# Exploring substitutions in a minibinder against a DUF1871 family protein

The target is a DUF1871 family protein from Desertihabitans.

Target sequence: MVRISATPPGRGPAQQIVRAGLQRWDPIGSIRAGGPADEYDDLVEPVLETAASGAGAETLGSALRQVLRSDYGLSRPEGECVDVARDVLEGLHAGRHLPPPGTTEPAPEDSGTGFVRG

Starting binder: RYFKFFEWVLKNFPGDEDFVKSQLKIIVDMEPEFFYKNAQEILGDKELTEKLYKIWLKIRKELQ

Computed backbone of the complex, before any changes:
Amino acid sequence: MVRISATPPGRGPAQQIVRAGLQRWDPIGSIRAGGPADEYDDLVEPVLETAASGAGAETLGSALRQVLRSDYGLSRPEGECVDVARDVLEGLHAGRHLPPPGTTEPAPEDSGTGFVRG
Amino acid sequence: RYFKFFEWVLKNFPGDEDFVKSQLKIIVDMEPEFFYKNAQEILGDKELTEKLYKIWLKIRKELQ
């Protein structure tokens, strides 16, 4: 279950990438119809937090599908939601807003966390 | 949290029924239970909700 409140939504570069992806998708048609420009803004931070936690496209897409059902009463194919999630994740990686996969910092030592003696 | 398009449209019901009808065409795929429950929360009036629901169901039937 994706949640939470973010205030104010849509402010940072990462948030704008997510917002743009949700608006391009516009699963309700609200943006295309001239409706509220902030329609999906409450989803921006939950999506970003889920992506930042390391979720892949399948997990994030499943969460998007659940939110459509719970918040908008709409059913969309899982594959559509996964494709949107993938596009958002790609944008976040390209903008360097997520850690690269497989990146590990080798600590040369110390800040007191190493076992140099022992 | 809240479906902002739905609230925006329903603020105009029953006062601007033609506008409301034109916008309801966009959400014909909404689940009927979701429509009714959320319309009732927004309108706060069972009679208005029933009127709106009948209008929406007719639009859905016409667009199938």

All structures, and every verdict on whether binding improves, weakens or holds, come from computation rather than measurement.

## 1. Phenylalanine 5 to asparagine

In the binder's first helix, Phe5 rests against the target's Ser30 and Pro36 while its backbone hydrogen-bonds to Glu39. With asparagine, the variant is predicted to bind far worse than the starting design, which remains the baseline. No reliable bound arrangement emerges; a small polar amide probably cannot replace the ring's packing.

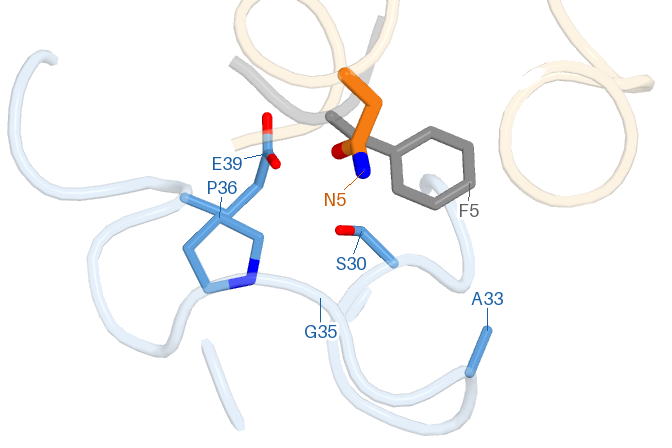
Phenylalanine 5 to asparagine, with the old side chain gray, the new one orange, and target residues including Ser30, Pro36 and Glu39 blue. Dashes in these pictures mark polar contacts in a single prediction; the discussion ignores those that don't recur across predictions.

## 2. Lysine 4 to glutamate

The binder's Lys4 lies along target Pro36, Asp38 and Glu39, with a backbone hydrogen bond to Glu39 and a salt bridge to Asp42. Glutamate comes out far behind in the prediction. The binder cannot be placed with confidence, plausibly because a negative charge now faces an acidic patch.

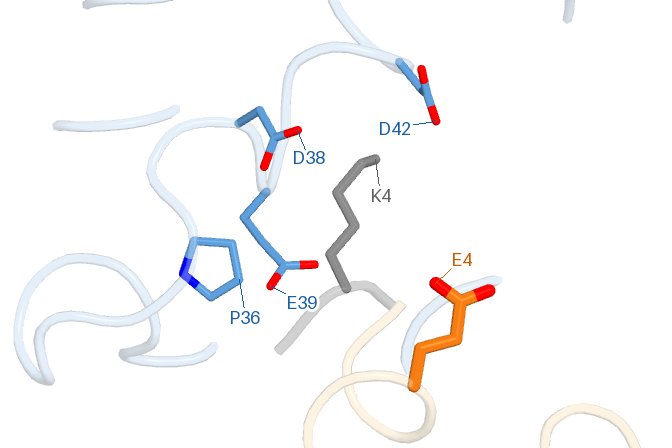
Lysine 4 to glutamate, overlaid on the baseline pose beside target Asp38, Glu39 and Asp42.

## 3. Phenylalanine 5 to isoleucine

This substitution keeps a hydrophobic side chain where Phe5 meets target Ser30 and Pro36. Predicted binding is much worse, and the modelled complex is uncertain. Hydrophobicity alone seems insufficient, since a branched side chain lacks the flat aromatic face that stacks well against proline.

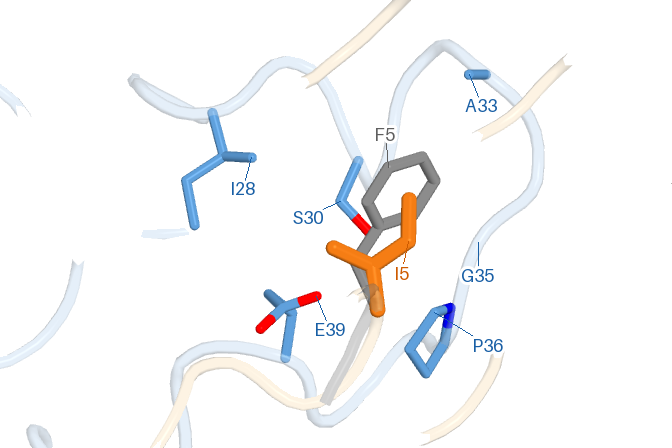
Phenylalanine 5 to isoleucine, near target Ser30, Pro36 and Glu39.

## 4. Phenylalanine 34 to histidine

From the binder's third helix, Phe34 covers target Asp71, Tyr72 and Gly73. The histidine variant is predicted to bind worse. Its contacts cannot be assigned reliably, but a smaller, more polar ring may cover this surface less well.

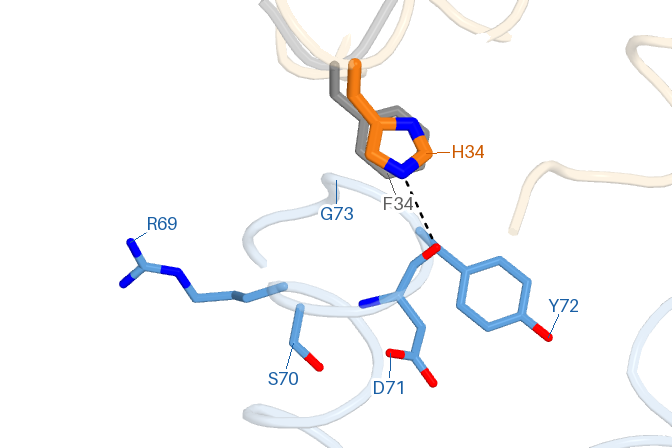
Phenylalanine 34 to histidine, beside target Asp71, Tyr72 and Gly73.

## 5. Phenylalanine 34 to arginine

A long, positively charged side chain replaces the same ring next to target Asp71. This variant falls far behind in the prediction and has no convincing docked position. Any attraction to the aspartate apparently fails to make up for losing the ring.

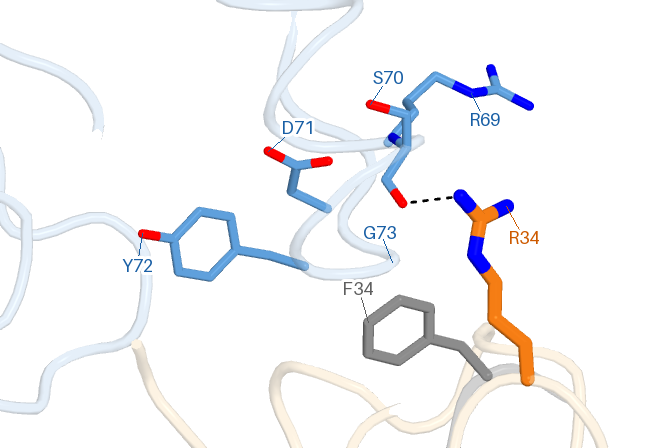
Phenylalanine 34 to arginine, with target residues Arg69 through Gly73.

## 6. Phenylalanine 3 to threonine and isoleucine 26 to leucine

Phe3, in the binder's opening loop, contacts target Ile28 and Tyr72, while Ile26 in its second helix sits against target Gly29. The pair leaves predicted binding about the same and is not carried forward.

Thr3 keeps the ring's partners, Leu26 only grazes target Ile28, Gly29 and Ala33, and the binder's Ile27 now reaches Ile28. Position 3 may not need a ring, although the substitutions could be offsetting each other.

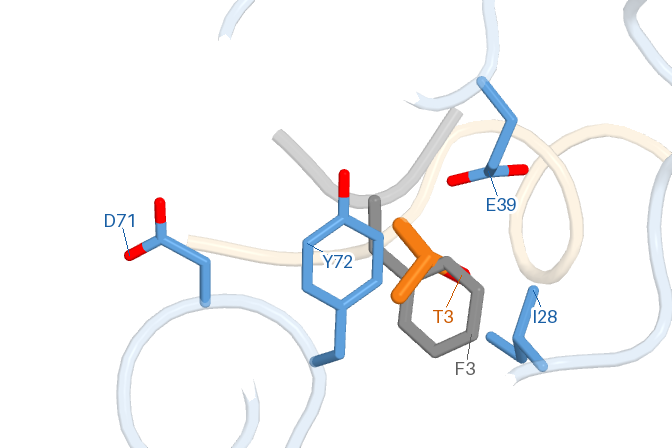
Phenylalanine 3 to threonine, near target Ile28 and Tyr72.

## 7. Isoleucine 26 to valine

Valine trims a carbon from the binder side chain facing target Gly29 while keeping its branch near the backbone. The variant is predicted to bind better and becomes the baseline. Val26 still touches Gly29, so the contacts do not explain the gain. Perhaps a shorter side chain fits more comfortably against this loop.

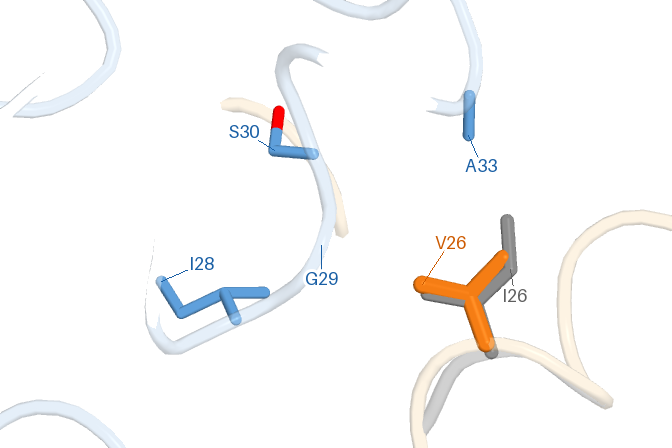
Isoleucine 26 to valine, facing target Gly29 and its neighbors.

## 8. Valine 26 to alanine and methionine 30 to glutamine

The binder's Val26 touches target Gly29, and its loop residue Met30 lies against target Gly73. Changing both puts the variant far behind the new baseline in the prediction.

Ala26 merely brushes target Ile28, and Gln30 hydrogen-bonds to the backbone of target Tyr72. Binder Arg1 and Phe3 gain contact with Tyr72 and Leu74 respectively, while binder Phe34 loses Asp71. Reduced nonpolar packing at the glycines may be responsible, but neither substitution can be singled out.

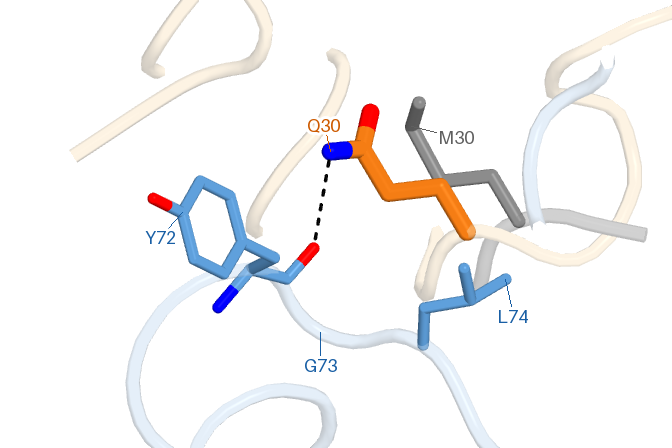
Methionine 30 to glutamine, beside target Tyr72, Gly73 and Leu74.

## 9. Phenylalanine 3 to lysine and methionine 30 to tryptophan

A charge arrives where Phe3 meets target Ile28 and Tyr72, and a bulky ring where Met30 meets target Gly73. The combination is predicted to bind much worse, with no dependable model of the complex. Burying the charge or crowding the target's loop could each contribute.

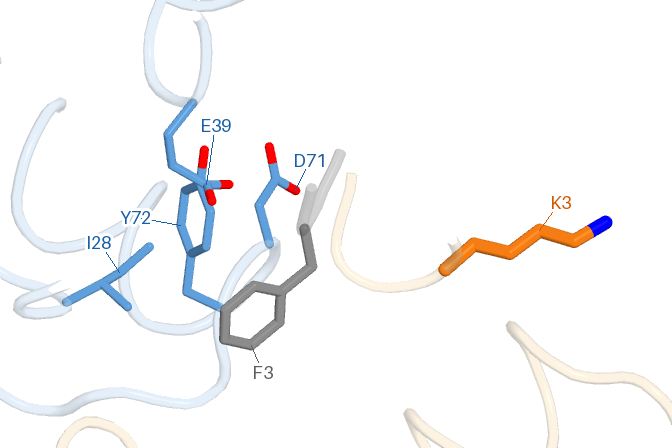
Phenylalanine 3 to lysine, superimposed on the baseline pose near target Ile28 and Tyr72.

## 10. Phenylalanine 34 to arginine, with Val26 present

Arginine again replaces the ring covering target Asp71, Tyr72 and Gly73, now in the valine-bearing baseline. The prediction places it far behind.

Arg34 hydrogen-bonds to the backbones of target Ser70 and Asp71 and still touches Tyr72 and Gly73. Binder Arg1 gains Tyr72 and binder Phe3 gains Glu39 and Tyr40, but the binder's Trp8 loses Gly35 and Pro36. The new bonds may come at the price of shifting the binder away from useful packing elsewhere.

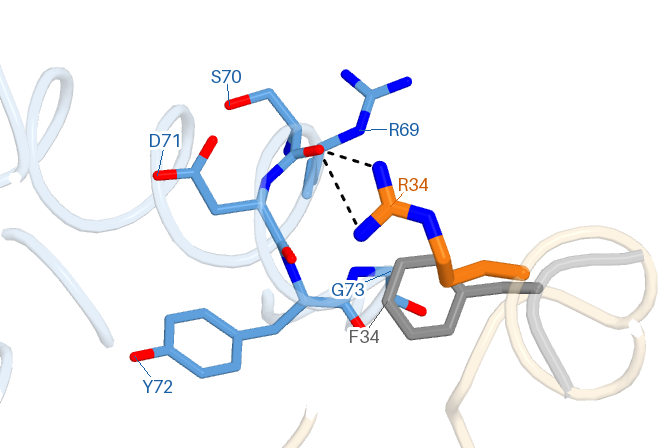
Phenylalanine 34 to arginine, near target Ser70, Asp71, Tyr72 and Gly73.

## 11. Lysine 4 to leucine

Leucine offers hydrocarbon where Lys4 runs past target Pro36, but no charge to pair with Asp42. Predicted binding drops sharply, and the binder's placement is unresolved. Since both neutral and negative replacements fare badly, the positive charge itself probably matters.

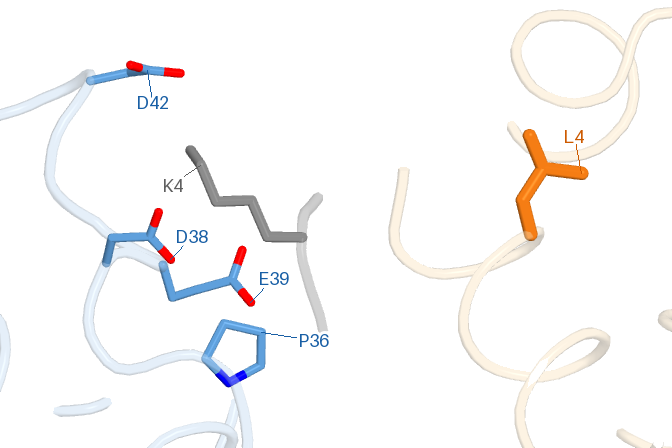
Lysine 4 to leucine, overlaid on the baseline pose by target Pro36, Asp38, Glu39 and Asp42.

## 12. Aspartate 29 to glutamate

The binder's loop residue Asp29 only skims target Gly73 and Leu74. Lengthened by one carbon, it gives a variant predicted to bind far worse. Glu29 forms a salt bridge with target Arg76, so the contacts offer no explanation for the loss. An added ion pair does not guarantee a better design.

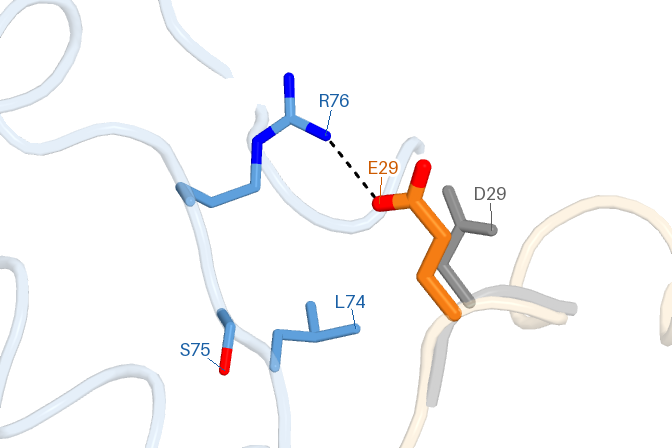
Aspartate 29 to glutamate, beside target Leu74, Ser75 and Arg76.

## 13. Phenylalanine 3 to tryptophan and phenylalanine 34 to arginine

Both binder rings touch target Tyr72, with Phe3 also meeting Ile28 and Phe34 meeting Asp71 and Gly73. This variant comes out far behind in the prediction.

Trp3 keeps its predecessor's partners and adds target Leu74 and a hydrogen bond to the Tyr72 backbone. Arg34 bonds to the Asp71 backbone and touches Gly73 but leaves Tyr72, and binder Met30 loses Gly73. Arginine alone is already costly, making it the likely cause; tryptophan's own effect is unknown.

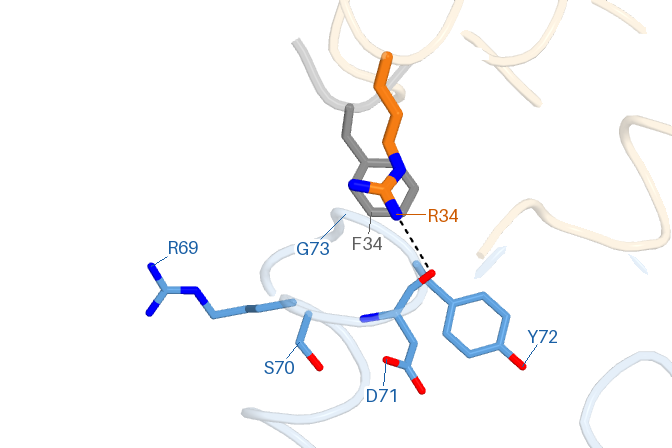
Phenylalanine 34 to arginine, alongside target Asp71, Tyr72 and Gly73.

## 14. Phenylalanine 34 to glycine

Glycine removes the side chain lying over target Asp71, Tyr72 and Gly73. The result is much worse predicted binding and no trustworthy pose. Besides giving up that packing, glycine may loosen the binder's third helix.

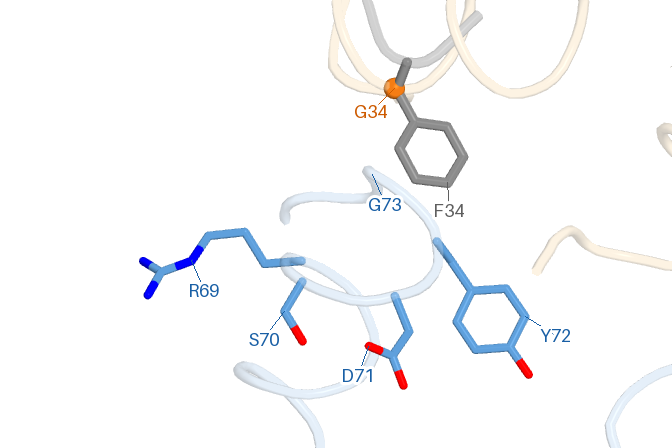
Phenylalanine 34 to glycine, opposite target Arg69 through Gly73.

## 15. Glutamine 23 to tyrosine

Gln23, in the binder's second helix, makes only glancing contact with target Ala33. Tyrosine comes out roughly level in the prediction and is not kept. Its ring does settle against Ala33, but this small contact seems to add little.

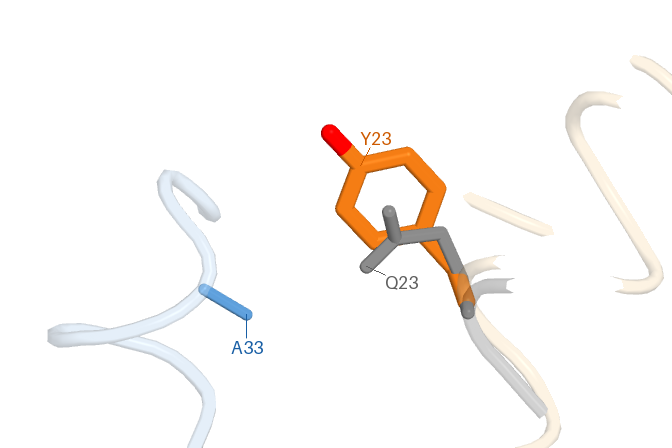
Glutamine 23 to tyrosine, next to target Ala33.

## 16. Phenylalanine 5 to tyrosine and glutamate 17 to leucine

The binder's Phe5 rests on target Ser30 and Pro36, whereas Glu17 in its second helix has no persistent target contact. Together the substitutions come out ahead in the prediction, and both join the baseline.

Tyr5 preserves the ring's packing and the backbone hydrogen bond to target Glu39, and also reaches Ile28 and Gly35. Leu17 stays off the interface. Broader aromatic coverage is a plausible reason, though leucine could help by stabilizing its helix, and neither is tested alone.

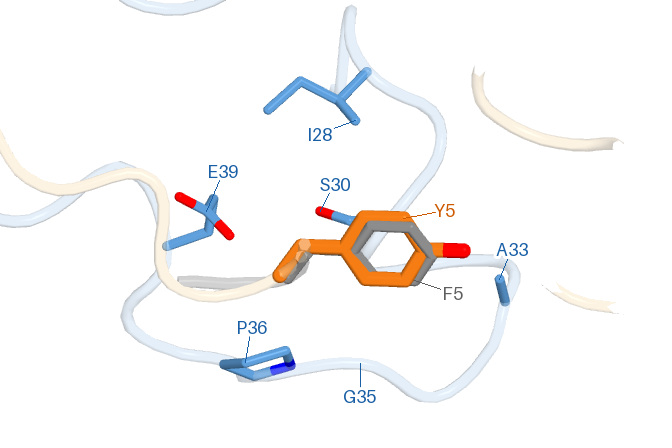
Phenylalanine 5 to tyrosine, among target Ile28, Ser30, Gly35 and Pro36.

## 17. Phenylalanine 3 to proline

Just before the binder's first helix, proline replaces the ring touching target Ile28 and Tyr72. This variant is predicted to bind better and becomes the baseline.

Pro3 keeps both partners. Binder Ile27 gains contact with target Ile28, while binder Tyr5 trades Ile28 for Ala33. Proline restricts backbone motion, so it may hold the start of the helix in a favorable shape while supplying compact nonpolar packing.

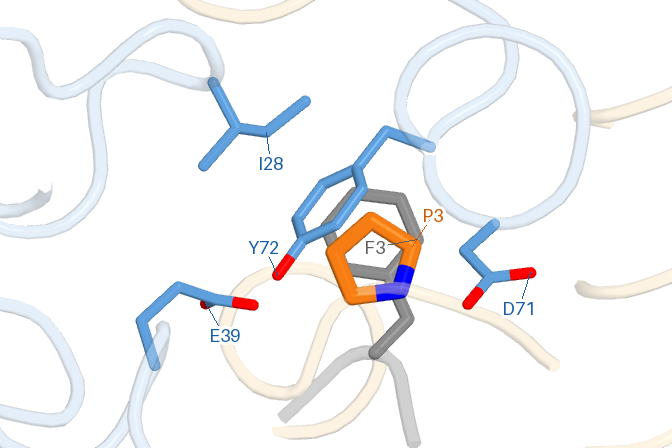
Phenylalanine 3 to proline, beside target Ile28 and Tyr72.

## What this target wants from a binder

The best design combines phenylalanine 3 to proline, phenylalanine 5 to tyrosine, glutamate 17 to leucine and isoleucine 26 to valine. It is predicted to bind far better than the start, with a confidently modelled interface.

Final binder: RYPKYFEWVLKNFPGDLDFVKSQLKVIVDMEPEFFYKNAQEILGDKELTEKLYKIWLKIRKELQ

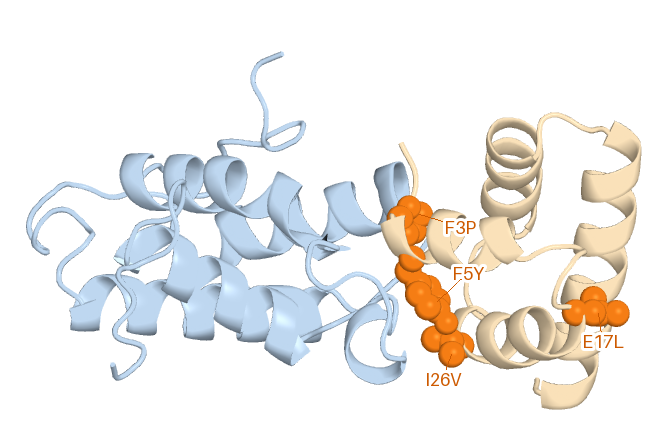
The final complex, with the target pale blue, the binder pale orange and the substituted side chains as orange spheres.

In the binder's first helix, the predictions favor a positive Lys4 facing the target's Asp38, Glu39 and Asp42, and an aromatic ring at position 5 against Ser30 and Pro36. They also favor keeping binder Phe34 over target Asp71, Tyr72 and Gly73. Compact nonpolar residues suit other sites, with binder Pro3 at target Ile28 and Tyr72, and binder Val26 at target Gly29.

Other binder residues complete the interface, though their preferences are untested. Trp8 covers target Gly34 through Pro36, Ile27 meets target Ile28, and Glu31 shares a backbone hydrogen bond with target Gly73.

The predictions disfavor removing the charge at binder position 4, losing the ring at 5, putting histidine, arginine or glycine at 34, and lengthening Asp29 to glutamate. Overall, they reward preserving aromatic packing and refining the fit around it more than adding new polar contacts.